# Antibody variants against an Lcl C-terminal domain-containing protein

The binder covered a patch of strands and loops on a bacterial Lcl C-terminal domain-containing protein, a surface that mixes aromatic and aliphatic side chains with polar and charged ones. All structures and outcomes here came from computational prediction, and none was confirmed by experiment.

Target sequence: MKRTLRTMLVMAIMIMITSACASQDRFIVHHGNGTVLDTKTNLMWAAKDNGSDVNWPGAKSYCENYYAGGFRDWRMPTKDELAGLYDAQQTREAPCAGNFNIHIVTDAIKTTCFGTWSSETRNADASLFDFVYGRQDWYLQTHTYGIRALPVRNNK

Starting antibody Fv: VH: EVQLVESGGGLVQPDGSLRLSCAVSGYSISSNFYWNWIRQTPGKGLEWVASVSYDGKTSYNPSVKGRITISRDGSKNTFYLQMNSLRAEDTAVYYCAKALGFLPRYAFDVWGQGTLVTVSS VL: DIQLTQSPSSLSASVGDRVTITCRASKSVSDDGHNDLNWYQQKPGRAPKLLIYAASLLQSGVPSRFSGSGSGTHFTLTISSLQPEDFATYYCQQDYSGPVTFGQGTKVEIK

Predicted structure:
Amino acid sequence: MKRTLRTMLVMAIMIMITSACASQDRFIVHHGNGTVLDTKTNLMWAAKDNGSDVNWPGAKSYCENYYAGGFRDWRMPTKDELAGLYDAQQTREAPCAGNFNIHIVTDAIKTTCFGTWSSETRNADASLFDFVYGRQDWYLQTHTYGIRALPVRNNK
Amino acid sequence: EVQLVESGGGLVQPDGSLRLSCAVSGYSISSNFYWNWIRQTPGKGLEWVASVSYDGKTSYNPSVKGRITISRDGSKNTFYLQMNSLRAEDTAVYYCAKALGFLPRYAFDVWGQGTLVTVSS
Amino acid sequence: DIQLTQSPSSLSASVGDRVTITCRASKSVSDDGHNDLNWYQQKPGRAPKLLIYAASLLQSGVPSRFSGSGSGTHFTLTISSLQPEDFATYYCQQDYSGPVTFGQGTKVEIK
Repeated sequence: MKRTLRTMLVMAIMIMITSACASQDRFIVHHGNGTVLDTKTNLMWAAKDNGSDVNWPGAKSYCENYYAGGFRDWRMPTKDELAGLYDAQQTREAPCAGNFNIHIVTDAIKTTCFGTWSSETRNADASLFDFVYGRQDWYLQTHTYGIRALPVRNNK
Repeated sequence: EVQLVESGGGLVQPDGSLRLSCAVSGYSISSNFYWNWIRQTPGKGLEWVASVSYDGKTSYNPSVKGRITISRDGSKNTFYLQMNSLRAEDTAVYYCAKALGFLPRYAFDVWGQGTLVTVSS
Repeated sequence: DIQLTQSPSSLSASVGDRVTITCRASKSVSDDGHNDLNWYQQKPGRAPKLLIYAASLLQSGVPSRFSGSGSGTHFTLTISSLQPEDFATYYCQQDYSGPVTFGQGTKVEIK
């Protein structure tokens, strides 16, 4: 009798766990280690950007030296990876200027200003993704204003 | 919250000079954005006049051909429109405005209340 | 310079009506799926207020009854259900190339 009841409870728990997995959120937040998995792309993001203006070499260094979750393969995102976080229908205030919106698909990844540096370079310029307009732009690598670093890694 | 307030409008004689000021609060004009002057003539629409960027780069509507200079003073968080050799066609309400987002975009998301400049005939 | 022509120049409508305003550019203000066209509302004695940027993106604090669409040289502003506070003049504006230019305006009067 007790073995039969425990077997039915374990199966009920497994059914509930399976049902919860089938009711999938795109972004899985790992509380306590500062990472967010995007299940659509299988990319793992830092839960927040660096919080301040940074030039491109500084952003590259920030991303490559990032360590959340104990991982050592953090990198700067590509422009297309950042574009994958854009959603024109989502409107969120950016704390850096107070009177404008950014269009990021989730509030689980805390972005704090207009744009985020991406890994592409072109001579003295580097690429960024602008979350206000949903566009990639080229700026001098020494430019800092309103541009953040947001680490990413491939989930393995 | 970013706010812009114009001052310096009034009545001016033809061929005279006037300096408009736009005081900015809630954000440093040296940190980002393009800072603009836009005018509206009575019975006409809106005309962009000039822009100065956070790093001091200026641009002008060709229609104001060297009579008008935009400038800024980061220590006062203020930018200016110097108007010389004024003509009747310069009679307008002058607004200062902030452009939204990164360069080189000019959607004007914050405006001042406007200041009237009248060039007497 | 890119000339913007709005139509109609004015209109009268009742509360609850769907209103559509057209803006036509003398040359394309679009590049690679991006549209450099903005819409403003101006009430008498007031500064213009940004409603829509990049043809279709709603500015912060703007009611969802306002929407924009279009590409290339043809753009529309739509008010899905006109309210008494929507009495104003509406302007389109391009920031694609050359000097920034505005349309001549469309006056919306409530019957």

Binder residues are marked VH or VL and numbered sequentially along each chain, not by an antibody scheme. The starting design was the first running best.

## 1. VH Tyr54 and Gly101

This variant had arginine in place of VH Tyr54 (CDR-H2), which rested on target His143, and asparagine in place of VH Gly101 (CDR-H3), which grazed target Tyr133. Predicted binding deteriorated sharply, and the changes were dropped. No reliable pose emerged. Losing the ring or crowding the space beside the glycine could each have been responsible.

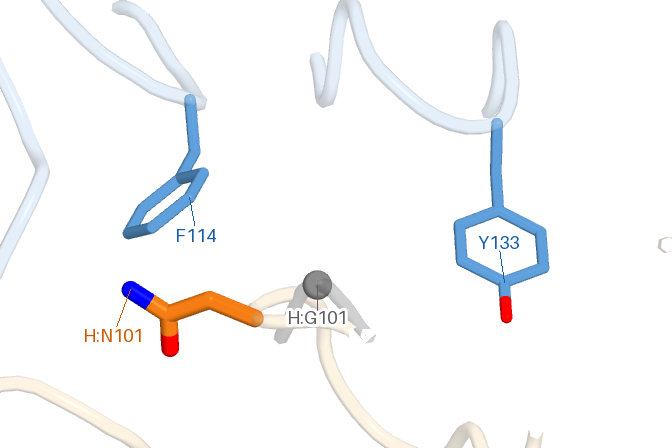
Asparagine in place of VH Gly101, laid onto the earlier pose near target Phe114 and Tyr133, with the old side chain gray, the new one orange and target residues blue. The close-ups each come from a single predicted structure, whose polar contacts are dashed; the text follows the consensus of the predictions, so the two can differ.

## 2. VH Ser31

Asparagine was placed in CDR-H1 instead of VH Ser31, which lay against target Tyr145. The binder was now predicted to bind more readily, and this variant became the running best.

Asn31 kept the contact, its larger amide perhaps covering the ring better. Nearby, VH Phe33 reached target Tyr139, while VH Phe102 left target Leu128 and Asp130, met Tyr145 and formed a backbone hydrogen bond to Tyr139. The benefit may therefore have been partly indirect.

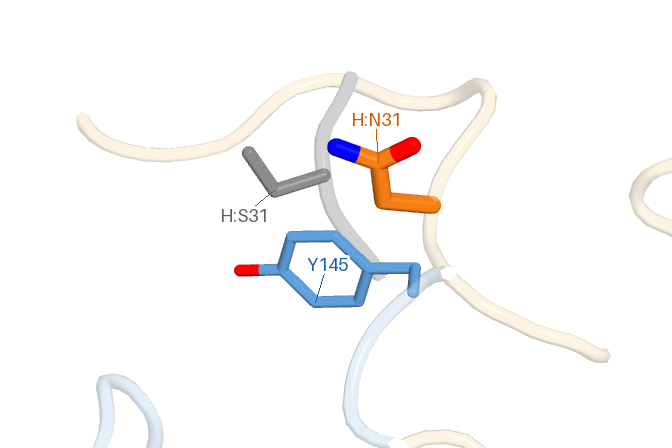
Asparagine in place of VH Ser31, with target Tyr145.

## 3. VH Tyr54

Aspartate was tested in place of VH Tyr54, the ring against target His143. The change loosened modelled binding and was not kept. Asp54 hydrogen-bonded to His143, but a small charged group apparently could not make up for the lost aromatic packing.

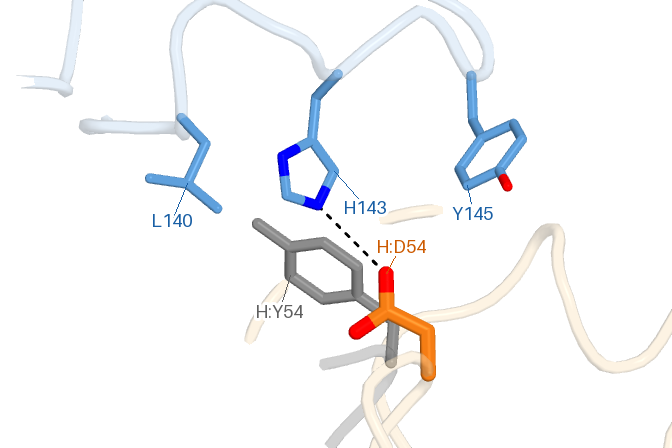
Aspartate in place of VH Tyr54, with target Leu140, His143 and Tyr145.

## 4. VH Phe102 and VL Leu58

This variant combined isoleucine in place of VH Phe102 (CDR-H3) with serine in place of VL Leu58 (CDR-L2). The phenylalanine had touched target Phe100, Phe114 and Tyr145. Through their backbones, Phe102 bonded to target Tyr139 and Leu58 to target Asn101. The prediction was improved binding, and both changes joined the running best.

Both backbone bonds survived, and Ile102 nestled against target Phe114, Leu128 and Ile147. VH Asn32 gained hydrogen bonds to target His143 and the Tyr145 backbone, VH Phe33 moved from target Tyr139 to Phe114, and VH Leu103 lost target Phe114 and Val132. A compact, branched side chain may have suited this hydrophobic cluster, although neither change was tested alone.

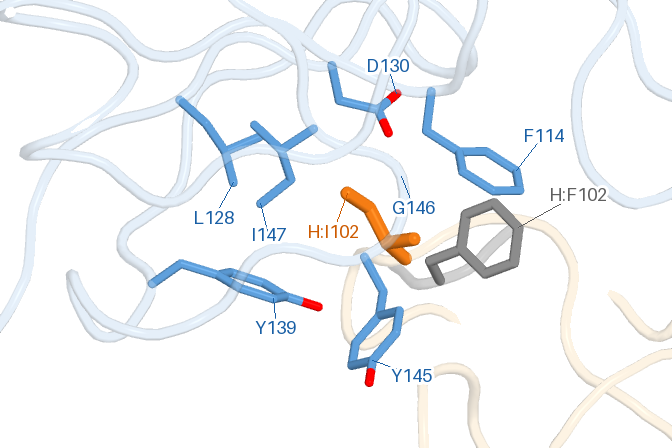
Isoleucine in place of VH Phe102, with target residues including Phe114, Leu128, Tyr139 and Ile147.

## 5. VL Gln59

In CDR-L2, arginine stood in place of VL Gln59, which hydrogen-bonded to the backbone of target Asn99. Computed binding dropped, so glutamine stayed. Arg59 only brushed target Asn99 and Asn101, suggesting that the longer, charged side chain could not reproduce the bond.

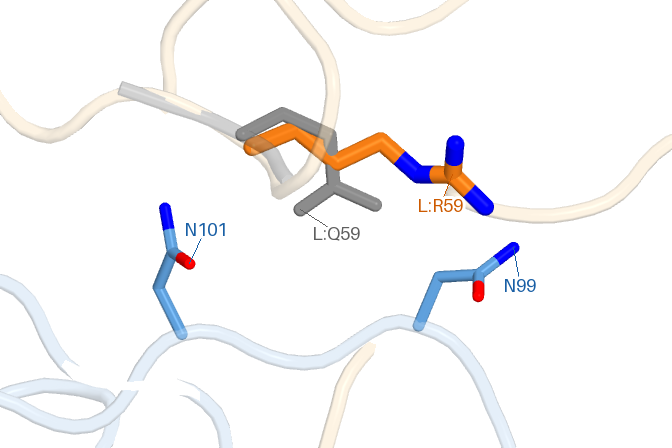
Arginine in place of VL Gln59, with target Asn99 and Asn101.

## 6. VH Asn31 and Tyr54

This variant carried leucine in place of VH Asn31 and methionine in place of VH Tyr54, residues that contacted target Tyr145 and His143, respectively. Relative to the running best, predicted binding deteriorated, and neither change was retained. Both new side chains kept the same partners, so the contacts did not explain the loss. The missing amide, the missing ring or both may have mattered.

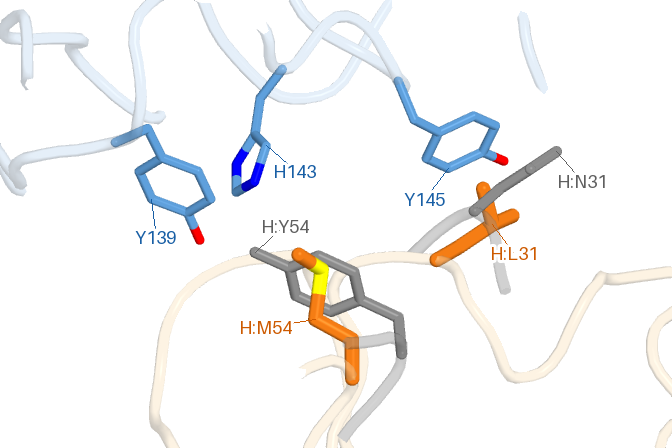
Leucine in place of VH Asn31 and methionine in place of VH Tyr54, with target Tyr139, His143 and Tyr145.

## 7. VL Tyr53 and Ala54

The changes were leucine in place of VL Tyr53 and methionine in place of VL Ala54 (CDR-L2). The tyrosine, a framework residue, lay against target Val132 and Tyr133 and hydrogen-bonded to target His103 and the Val132 backbone. The alanine scarcely reached target Tyr133. Modelled binding fell far below that of the running best, and the pair was discarded.

The complex could not be placed with confidence. Leucine cannot supply the tyrosine's side-chain hydrogen bonds, and methionine may have been too bulky, but their effects were not separated.

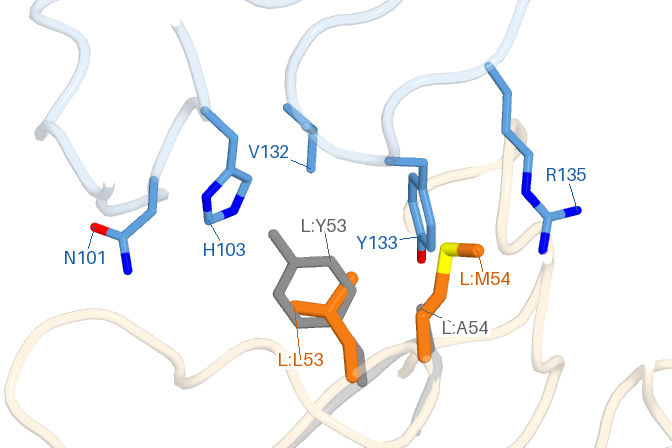
Leucine in place of VL Tyr53 and methionine in place of VL Ala54, laid onto the earlier pose near target His103, Val132 and Tyr133.

## 8. VL Asn35 and Ser58

This variant had glutamate in place of VL Asn35 (CDR-L1), which skimmed target Arg135, and lysine in place of VL Ser58, whose backbone bonded to target Asn101. The binder was now expected to bind less readily, and the running best stood.

Glu35 found no stable partner, although VL Asp31 gained a salt bridge to target Arg135. Lys58 lost the backbone bond and only grazed target Thr91 and His103, while VL Gln59 and Ser60 lost contacts with target Asn99. Loosening of CDR-L2 was a plausible cause, though it could not be assigned to one change.

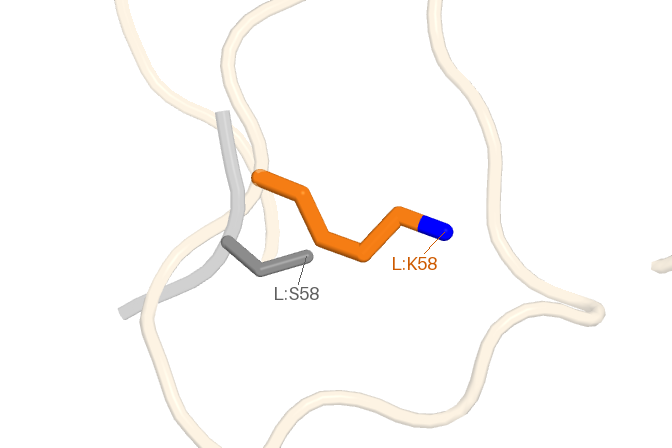
Lysine in place of VL Ser58, with no target residue close enough to be drawn.

## 9. VH Tyr54

Phenylalanine in place of VH Tyr54 removed the hydroxyl from the ring beside target His143. The change essentially preserved predicted binding and was not adopted. Phe54 contacted His143 and also target Tyr139. Together with the other replacements here, this suggested that the ring mattered more than the hydroxyl.

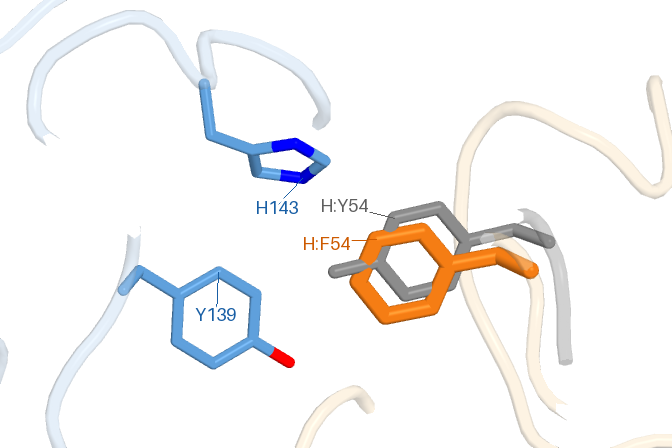
Phenylalanine in place of VH Tyr54, with target Tyr139 and His143.

## 10. VL Asp31

Glutamate was tested in place of VL Asp31 (CDR-L1), which had no lasting target contact in the running best. Computed binding held about steady, and aspartate was retained. Glu31 likewise found no partner, consistent with a peripheral position. Elsewhere, VH Ile102 gained contact with target Tyr145 and VH Asn32 lost its hydrogen bonds, with little net effect.

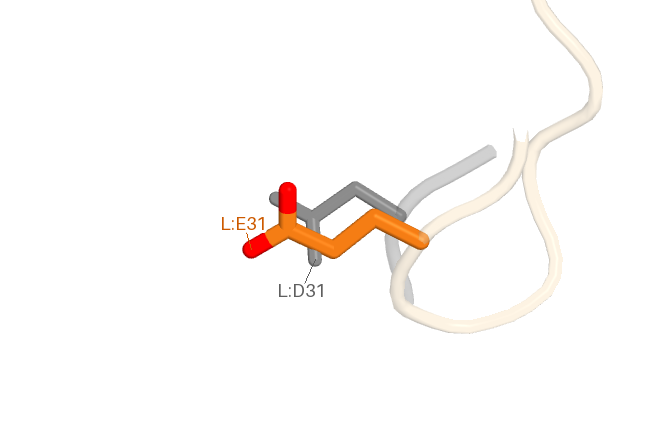
Glutamate in place of VL Asp31, with no target residue near enough to be shown.

## 11. VH Leu100 and Arg105

CDR-H3 received phenylalanine in place of VH Leu100 and lysine in place of VH Arg105. The leucine sat on target Val132 and Tyr133, and the arginine on Tyr133, near the like charge of target Arg135. Predicted binding dropped steeply, and both changes were set aside.

The new residues kept those partners, and the charge repulsion remained. However, VH Asn32 lost its bond to target His143, VL Leu57 left target His103, and VL Ser60 no longer packed against target Asn99. These scattered losses suggested a shifted fit, perhaps from the bulkier ring or the loss of arginine's flat guanidinium group.

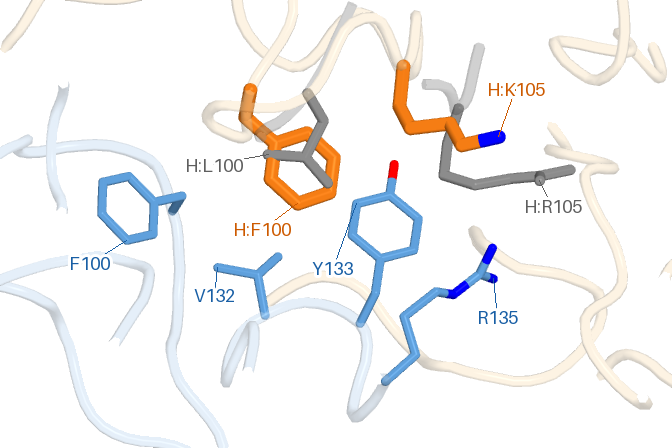
Phenylalanine in place of VH Leu100 and lysine in place of VH Arg105, with target Phe100, Val132, Tyr133 and Arg135.

## 12. VL Ser60

Glycine stood in place of VL Ser60 (CDR-L2), which hydrogen-bonded to target Glu93 and touched target Asn99 and Phe100. Modelled binding deteriorated relative to the running best, so serine stayed. Gly60 made only a backbone hydrogen bond to Asn99, which probably did not compensate for the lost hydroxyl and packing.

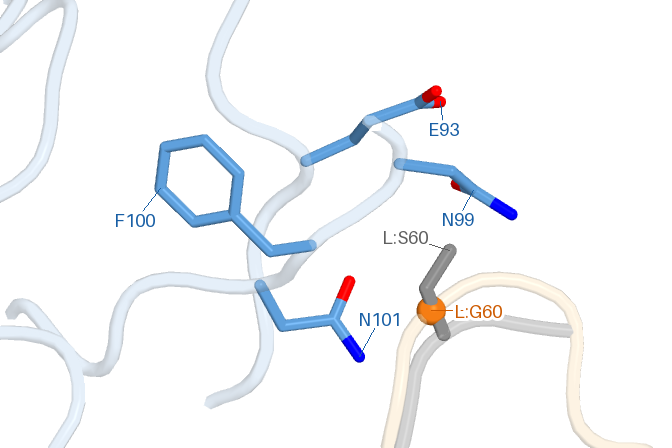
Glycine in place of VL Ser60, with target Glu93, Asn99, Phe100 and Asn101.

## 13. VL Ser58

This variant had aspartate in place of VL Ser58, the backbone partner of target Asn101. Predicted binding held roughly level, and the running best was unchanged. Asp58 kept the bond, as leucine and serine had. The position therefore seemed to act through its backbone, which lost its hold only in the lysine-containing variant.

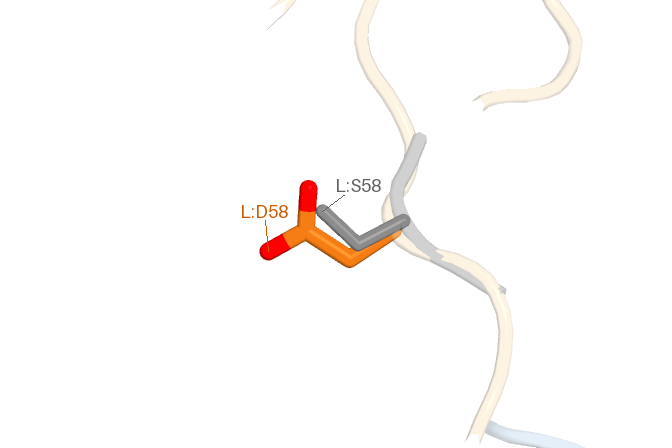
Aspartate in place of VL Ser58, with no target residue within drawing distance.

## 14. VH Ile102 and Ala107

CDR-H3 received phenylalanine in place of VH Ile102 and tryptophan in place of VH Ala107. The isoleucine contacted target Phe114, Leu128 and Ile147 and made a backbone bond to Tyr139, while the alanine lightly touched target Tyr133. The binder was now predicted to bind far less readily, and neither change was kept.

No dependable pose was found. Because earlier designs had accommodated Phe102, crowding by tryptophan was the likelier cause, though it was not tested alone.

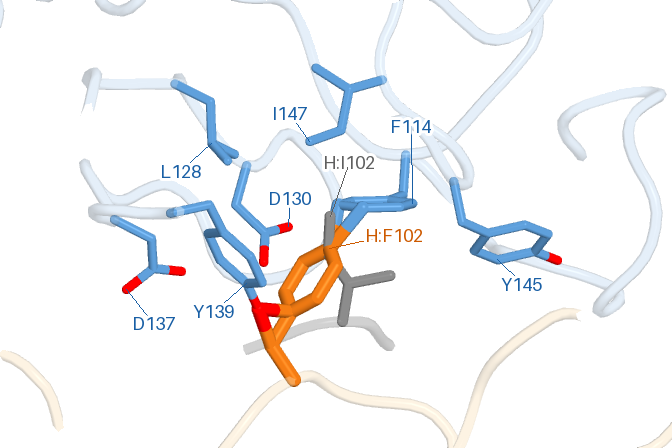
Phenylalanine in place of VH Ile102, with target residues including Phe114, Leu128, Tyr139 and Ile147.

## The final design and what the target favored

The best design overall was variant 4, carrying VH Asn31, VH Ile102 and VL Ser58. Its modelled interface was confident, and its predicted binding was far better than that of the starting design.

Final sequence: VH: EVQLVESGGGLVQPDGSLRLSCAVSGYSISNNFYWNWIRQTPGKGLEWVASVSYDGKTSYNPSVKGRITISRDGSKNTFYLQMNSLRAEDTAVYYCAKALGILPRYAFDVWGQGTLVTVSS VL: DIQLTQSPSSLSASVGDRVTITCRASKSVSDDGHNDLNWYQQKPGRAPKLLIYAASLSQSGVPSRFSGSGSGTHFTLTISSLQPEDFATYYCQQDYSGPVTFGQGTKVEIK

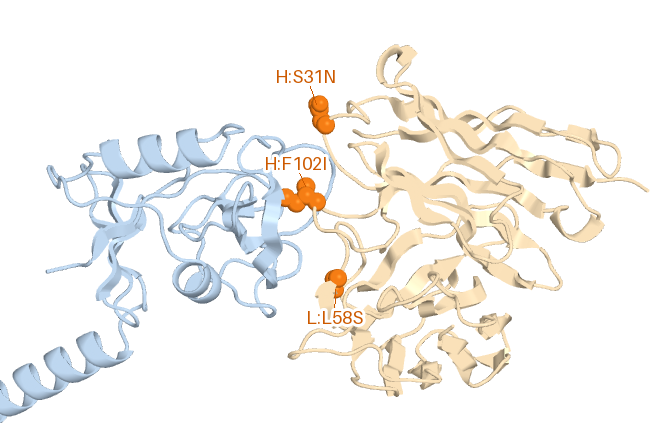
The final complex, with the target pale blue, the binder pale orange and side chains that differ from the start as orange spheres.

In VH, the predictions favored asparagine at 31 against target Tyr145, an aromatic ring at 54 against target His143 and, less certainly, a compact hydrophobe at 102 among target Phe114, Leu128 and Ile147. Around target Val132 and Tyr133, they favored keeping VH Leu100, VH Arg105 and VL Tyr53, although these were changed only within pairs.

In CDR-L2, they favored an undisturbed backbone at VL 58 for target Asn101, glutamine at 59 for the target Asn99 backbone, and a serine hydroxyl at 60 for target Glu93. VL His34 and Asp36 engaged target Arg135, and VH Leu103 lay across the same region, but none was varied.

The predictions argued against non-aromatic residues at VH 54, long positive side chains at VL 58 and 59, and glycine at VL 60. They also counselled against enlarging VH Gly101, VH Ala107 or VL Ala54, the small residues beside target Tyr133, since each paired variant that did so lost a reliable pose.